The target is a peptidase S9 prolyl oligopeptidase catalytic domain-containing protein from the Patescibacteria group. The site addressed by the 72-residue minibinder spans several loops and helices and mixes hydrophobic with charged side chains.

Target sequence: MYALRTRFKNGIVAEFLPPKKKSDKVIILCSGMPSVPAKTDLMEFFAKKNYWVFYPRYRGTWESGGRFLKVSPHKDILEIISQLPRGFKDLWSGKTYKIQPSKIYLLGSSFGGAAALLTSVNNRVTKVVAVSPVVDWRVKSKSEPVDWLCKFVKQAFGGAFRFSMADWNKLKNGKFYNPVSVVKKVNGKKIFIIHAKDDWVVNYKPVKKFTRETNSQLLLLKRGGHLSLSLLQKPQFYKKFKNFIDSK

Starting binder: SFFDLEKLKEAIKSEEQLKELFKEFAKEAGKNEKRAEKQAEHIWELFSDKDGKLTLGLDDFIDAVIQVVFFG

Structure prediction before any mutation:
Amino acid sequence: MYALRTRFKNGIVAEFLPPKKKSDKVIILCSGMPSVPAKTDLMEFFAKKNYWVFYPRYRGTWESGGRFLKVSPHKDILEIISQLPRGFKDLWSGKTYKIQPSKIYLLGSSFGGAAALLTSVNNRVTKVVAVSPVVDWRVKSKSEPVDWLCKFVKQAFGGAFRFSMADWNKLKNGKFYNPVSVVKKVNGKKIFIIHAKDDWVVNYKPVKKFTRETNSQLLLLKRGGHLSLSLLQKPQFYKKFKNFIDSK
Amino acid sequence: SFFDLEKLKEAIKSEEQLKELFKEFAKEAGKNEKRAEKQAEHIWELFSDKDGKLTLGLDDFIDAVIQVVFFG
């Protein structure tokens, strides 16, 4: 089954699936980077659990218009949230949908973990589950400096990511698209993070500090490497996800 | 490209085959083969079934290969 596709304001393209049974609960998948533009299995998994599922492309990436990192990527998630009750259209059929969400959940990994965590400050976000999230772009890592990631994106994806070096270098300033910059605004009761101690792409230590300072829930695994959102499809991790989502 | 990765995913029937594939991707990219092998171990542990089939979806398999080739 192919996901439906819509375009929100500011040229933000997103794939979406309606829930299998009628529902007003929404999941937005905040993609990591670099990532392929489709997450069909993950989207279907949650649609079968009766969620509306959205998988957006950040501005300036893939089919989305604009320029990547000109605006903080979490603002694209905020734009989608604001447009759900105002209506959006399936680009293939022209059918219009509107959602009055009772719950909005953000699921983010790696690069997209920062989007989910920053967006959690907004009171319309019910809860966030982040897997291997970046929380501090300035923390040095053996394999992941901001400059290395920039070279990788340009080399591997070329025109799929459209950005200036000036905009990219904003990741180094500590306040642009950086979850640690909003620690005092974060409600940790909304946040569950899963991370592995042996993650060689995103170091777990800044995440451990972030969860302590925000009083967020942390599941810190001994091993697993750089985990992805697909982890949540595993029964034991889905159970932990569901227990968190249902908690008060 | 993506079609080739689909064929490779479908051909994997054991942890050792996944390890060798990830090591070869790392070798071709000039990346750390031992790290690639360890990543394959993690993926097999989490995403294989009792019949020796890799249960990870194609999209996530492609992302895992990208991580090996570019982050390794």
């Amino acid at each position: 089954m192919y996901a439906l596709r819509t375009r929100f304001k500011n040229g933000i393209v997103a794939e979406f699936l309606p829930p299998k049974k009628k529902s007003d609960k929404v999941i937005i998948l905040c993609s990591g980077m670099p990532s392929v533009p489709a997450k069909t299995d993950l989207m279907e998994f949650f649609a079968k659990k009766n969620y509306w599922v959205f998988y957006p492309r950040y501005r300036g990436t893939w089919e989305s218009g604009g320029r990547f990192l000109k605006v903080s990527p979490h603002k694209d998630i905020l734009e989608i949230i604001s447009q759900l009750p105002r209506g959006f259209k399936d680009l293939w059929s022209g059918k219009t949908y509107k959602i009055q969400p009772s719950k909005i959940y953000l699921l983010g990994s790696s690069f997209g973990g920062a989007a989910a965590l920053l967006t959690s400050v907004n009171n319309r976000v019910t809860k966030v589950v982040a897997v291997s999230p970046v929380v501090d772009w300035r923390v040095k890592s053996k394999s992941e400096p901001v400059d290395w990631l920039c070279k990788f994106v340009k080399q591997a994806f070329g025109g799929a990511f459209r950005f200036s070096m000036a905009d990219w270098n904003k990741l180094k300033n500590g306040k642009f698209y950086n979850p640690v910059s909003v620690v005092k605004k974060v409600n940790g009761k909304k946040i569950f993070i899963i991370h592995a101690k042996d993650d060689w792409v995103v170091n777990y230590k800044p995440v451990k500090k972030f969860t302590r300072e925000t009083n967020s829930q942390l599941l810190l695994l001994k091993r697993g490497g750089h985990l992805s959102l697909s982890l949540l499809q595993k029964p034991q991790f889905y159970k932990k996800f569901k227990n968190f989502i249902d908690s008060k | 490209s993506f079609f080739d990765l689909e064929k490779l995913k479908e051909a994997i029937k054991s942890e050792e085959q996944l390890k060798e594939l990830f090591k070869e991707f790392a070798k071709e990219a000039g990346k750390n083969e031992k790290r690639a092998e360890k990543q394959a171990e993690h993926i097999w542990e989490l995403f294989s079934d009792k019949d020796g089939k890799l249960t990870l979806g194609l999209d996530d398999f492609i992302d895992a290969v990208i991580q090996v080739v570019f982050f390794g």

All structures and binding changes described here are computed predictions, with no laboratory measurement behind them. Each step makes one substitution in the best binder so far, called the reference.

Step 1 makes L54F in a binder loop. The starting design cannot be placed reliably on the target, so the leucine's contacts are unknown. The variant is a better predicted binder and becomes the reference. F54 has no consistent contact with the target, so direct interactions do not explain the gain.

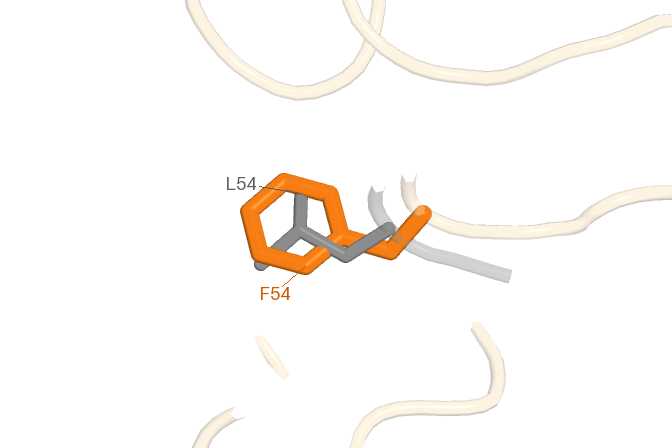
L54F, with the old side chain gray and the new one orange; target residues, blue in other close-ups, are too distant to appear. The close-ups each come from a single predicted structure, whose polar contacts are dashed; a bond that most other predictions lack is treated as absent in the text.

Step 2, F71V, alters a helix 4 residue that rests against target W148, F152 and W200. Predicted binding is essentially unchanged, and F71 stays. Valine touches the same aromatic residues and also target V201, suggesting that a smaller hydrophobic group suffices here.

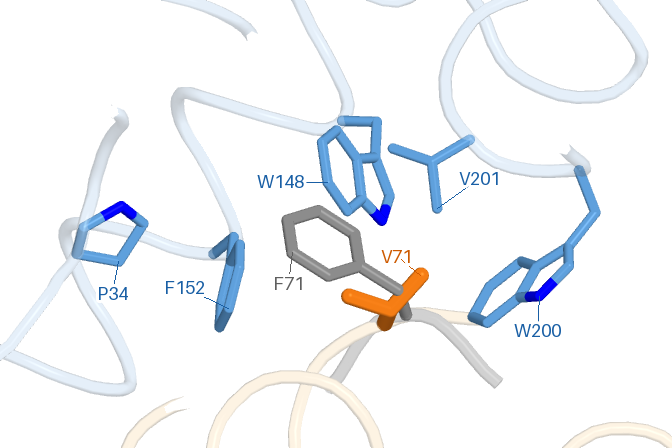
F71V beside target W148, F152, W200 and V201.

Step 3 introduces D59V in helix 4, where the aspartate lies against target A38 and K39 and hydrogen-bonds to the backbone and side chain of T40. The variant underperforms severely in silico and is discarded. It no longer has a reliable placement, probably because valine cannot supply those hydrogen bonds.

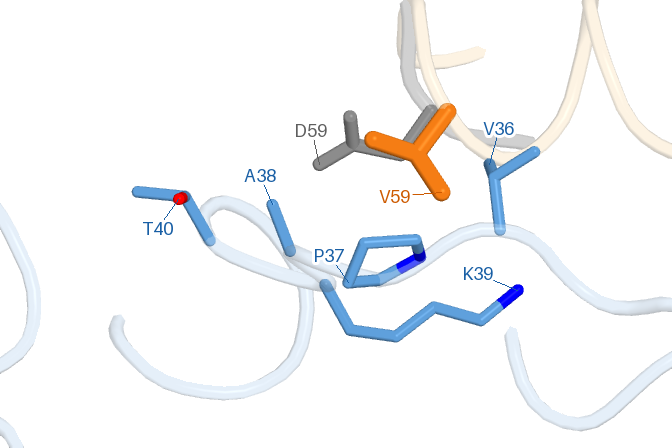
D59V beside target A38, K39 and T40.

In step 4, I62W enlarges a helix 4 side chain that contacts target V36. The result is a poorer predicted binder, so I62 is retained. Tryptophan still meets V36, but binder D59 loses its bond to the T40 side chain and now touches V36, while binder D60 gains a hydrogen bond to target S230. The bulky ring may disturb how the helix sits.

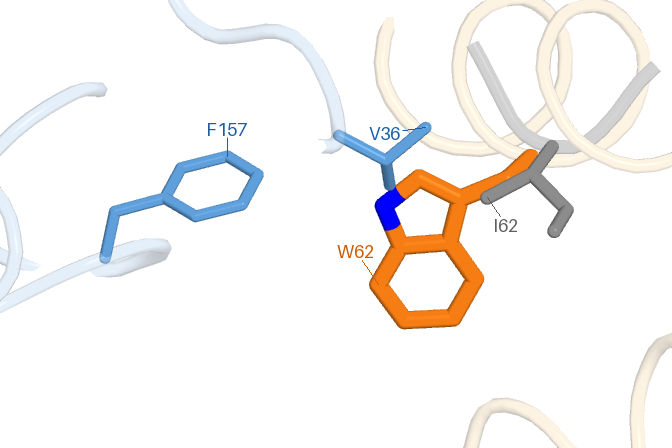
I62W with target V36 and F157.

Step 5, Q39M, replaces a helix 3 glutamine that hydrogen-bonds to target W200. This design underperforms the reference in silico and is dropped. Methionine lies against W200 without the bond, and binder F71 loses contact with target F152. A polar amide appears to suit this position better than a nonpolar chain.

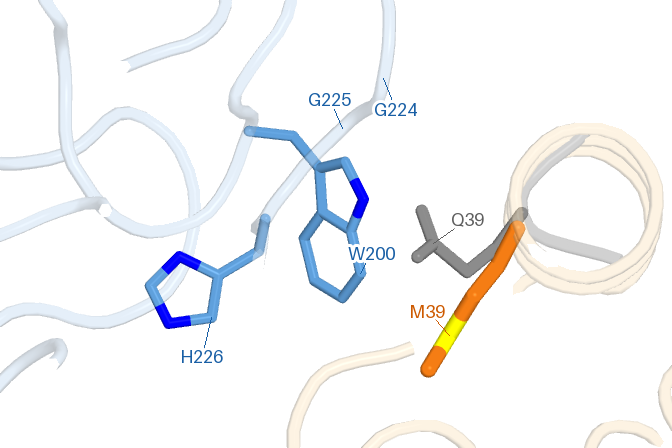
Q39M with target W200, G224, G225 and H226.

Step 6 tests E41W in helix 3, where the glutamate forms a salt bridge with target R223. The variant is a poorer predicted binder and is not kept. Tryptophan leans on R223, binder Q39 loses its bond to target W200, and a new salt bridge from binder K38 to target D198 does not compensate. This step alone cannot separate the effects of added bulk and lost charge.

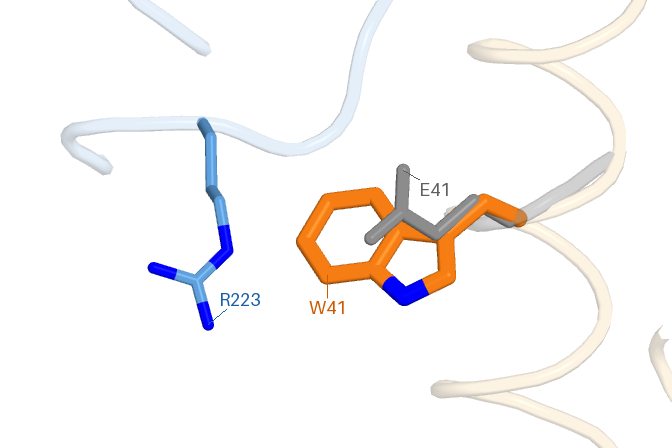
E41W beside target R223.

Step 7, S48Y, changes a loop serine that only grazes target K234. In silico the variant underperforms, and serine remains. Tyrosine finds no stable partner, and the binder shifts: it gains contacts with target G225, H226 and S230 but loses others, including the salt bridge from binder D60 to target K39. The penalty probably arises indirectly, through this repositioning.

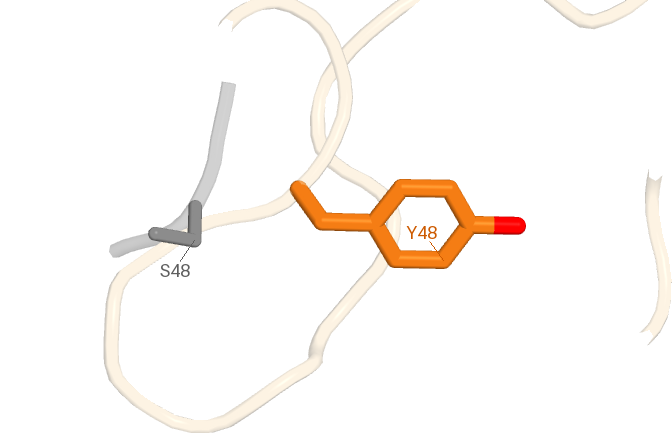
S48Y, with no target residue near enough to be drawn.

In step 8, F47H replaces a loop phenylalanine lying against target S230 and K234. The two designs perform comparably in silico, so the reference stands. Histidine keeps only the S230 contact. Elsewhere, binder F70 reaches target Q155 and binder D59 loses its bond to the T40 side chain, changes that may be minor or may offset each other.

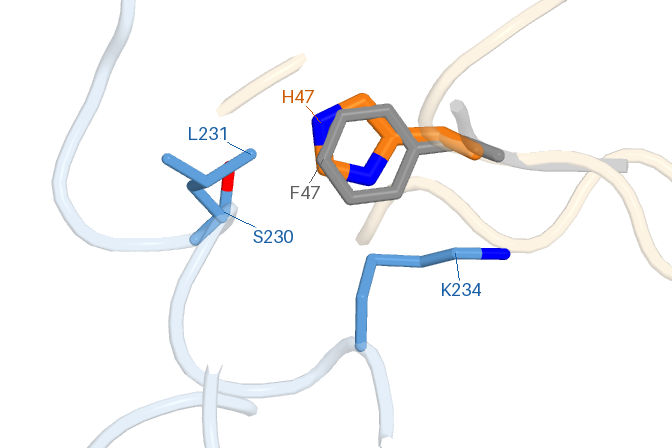
F47H with target S230, L231 and K234.

Step 9, D59M, returns to the aspartate that touches target A38 and K39 and bonds to T40. The variant is a far poorer predicted binder and is rejected. As with valine, no dependable binding arrangement emerges. Because branched and flexible nonpolar residues both fail, the missing carboxylate is the likely cause.

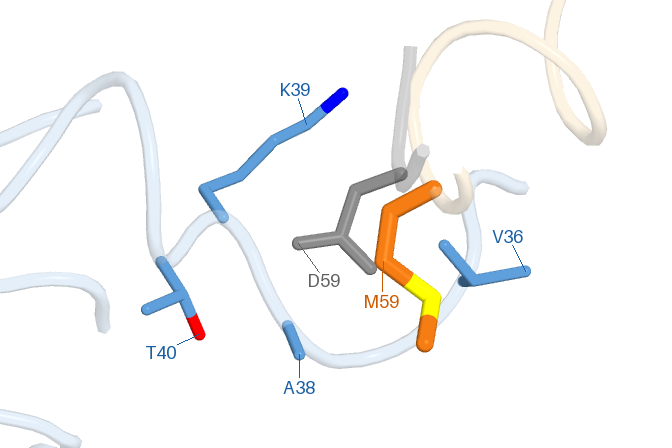
D59M with target V36, A38, K39 and T40.

Step 10, F47Y, adds a hydroxyl to the ring that contacts target S230 and K234. Predicted binding stays about level, and F47 is kept. Tyrosine preserves both contacts, touches target L231, and hydrogen-bonds to S230 and the L231 backbone. These gains may be cancelled by the loss of side-chain bonds from binder Q39 to target W200 and from binder D59 to target T40.

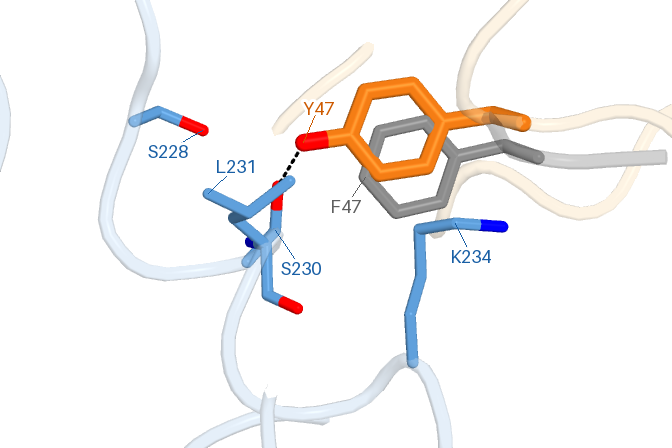
F47Y with target S228, S230, L231 and K234.

Step 11 makes H42Y in helix 3, where histidine hydrogen-bonds to target D198 and sits against R223 and G224. The variant outperforms the reference by a wide margin in silico and replaces it. Tyrosine keeps these interactions and extends its packing to target D198 and G225, suggesting that the longer side chain fits this surface more fully. Binder G57 also gains a backbone hydrogen bond to target D41. Binder Q39 trades its W200 bond for packing, so that bond seems dispensable, and binder D60 and F71 lose contact with target S230 and F152, respectively.

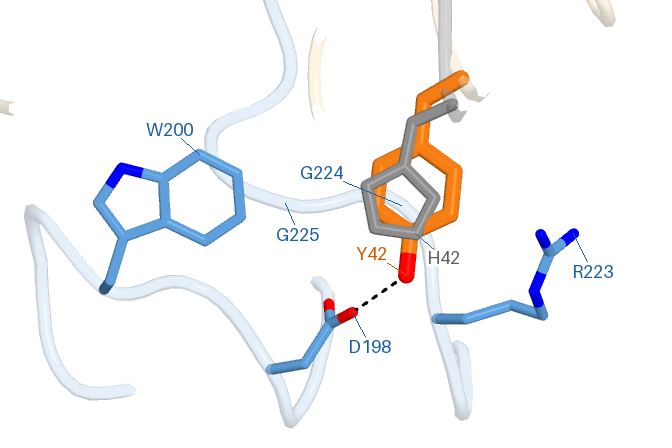
H42Y with target D198, R223, G224 and G225.

Step 12, E41L, again replaces the glutamate paired with target R223, now with Y42 present. The variant is neither a better nor a poorer predicted binder, and E41 stays. Leucine scarcely reaches R223, so this salt bridge appears to contribute little. The earlier tryptophan penalty may therefore reflect bulk, although the references differ.

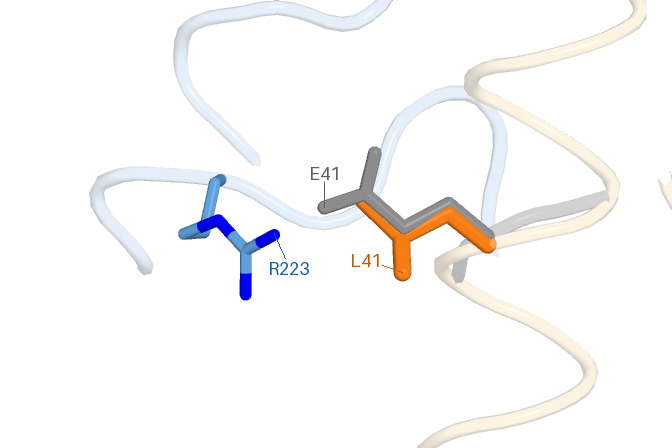
E41L beside target R223.

In step 13, E45D shortens another helix 3 glutamate that forms a salt bridge with target R223. This gives a poorer predicted binder, which is set aside. Aspartate carries the same charge but makes only marginal contact with the arginine, implying that reach matters at this position.

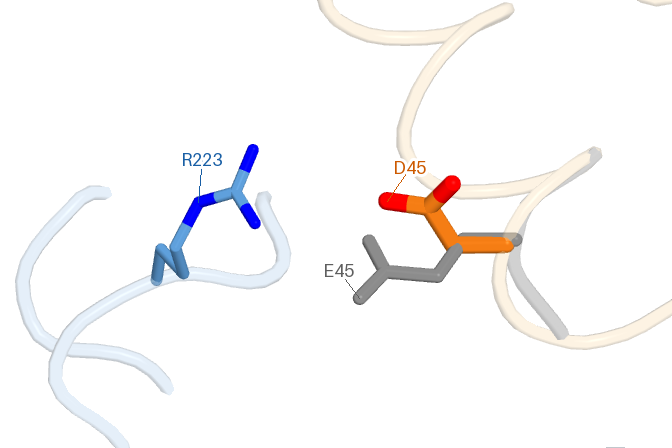
E45D beside target R223.

Step 14 tests L46F in helix 3, where leucine contacts target L231 and hydrogen-bonds through its backbone to K234. The design underperforms in silico, leaving L46 in place. Phenylalanine keeps both interactions and adds target L227 and F237, while binder F71 regains target F152. However, the bond from binder G57 to target D41 disappears, so the larger ring may gain local contact at the expense of overall fit.

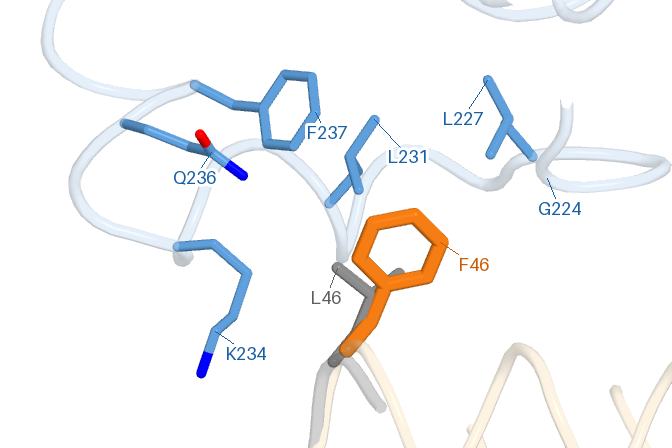
L46F with target L227, L231, K234 and F237.

Step 15, I66L, alters a helix 4 residue nestled against target P34 and F157. The variant roughly matches the reference in silico and is not adopted. Leucine holds F157 but loses P34, and binder F71 again picks up target F152. Either branching pattern seems acceptable.

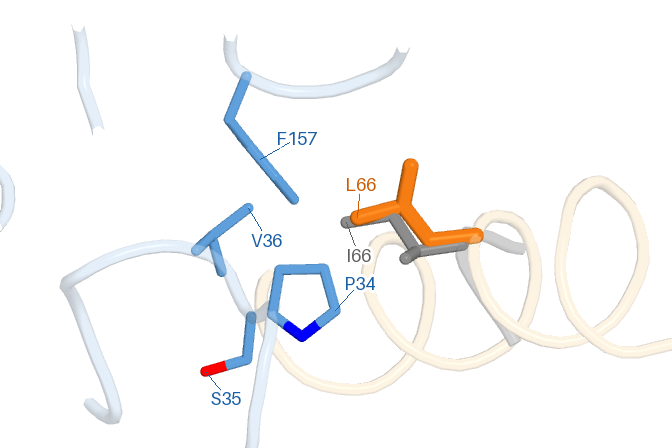
I66L with target P34, S35, V36 and F157.

Step 16, F70A, removes a helix 4 ring that contacts target P34, F152, A156 and F157. The variant is a better predicted binder and becomes the reference. Alanine touches only F152, and binder F71 loses target P34, but binder Q39 gains a hydrogen bond to the backbone of target H226. Removing the ring may let the binder settle more favorably.

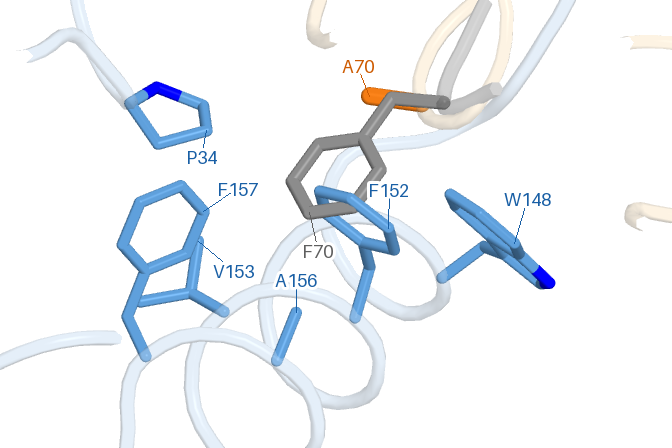
F70A with target P34, F152, A156 and F157.

The best design overall is L54F/H42Y/F70A, a far better predicted binder than the starting sequence, with a confidently modelled interface.

Final binder: SFFDLEKLKEAIKSEEQLKELFKEFAKEAGKNEKRAEKQAEYIWELFSDKDGKFTLGLDDFIDAVIQVVAFG

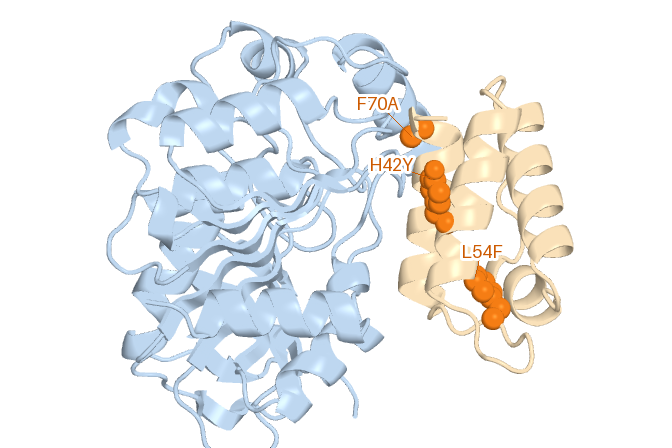
The final complex, with the target pale blue, the binder pale orange and the L54F/H42Y/F70A side chains as orange spheres.

The predictions favor an interface carried mainly by binder helices 3 and 4. On helix 4, they favor aspartate at position 59 for hydrogen bonding to target T40, hydrophobic residues of moderate size at 62 and 66 against target V36 and F157, and a small residue at 70. Position 71 accepts phenylalanine or valine. Binder D60 and D63 form salt bridges with target K39, although neither is varied here.

On helix 3, the preferred residues are tyrosine at 42 against target D198 and the R223–G225 loop, glutamine at 39 near W200 and H226, glutamate at 45 to reach R223, and leucine at 46 against L231. In the binder loops, position 47 tolerates each aromatic ring tested, and phenylalanine is favored over leucine at 54 for reasons the contacts do not reveal. The changes to avoid are nonpolar replacements at 39 and especially 59, a shorter acid at 45, and larger aromatic side chains at 41, 46, 48 and 62, even when they add contacts.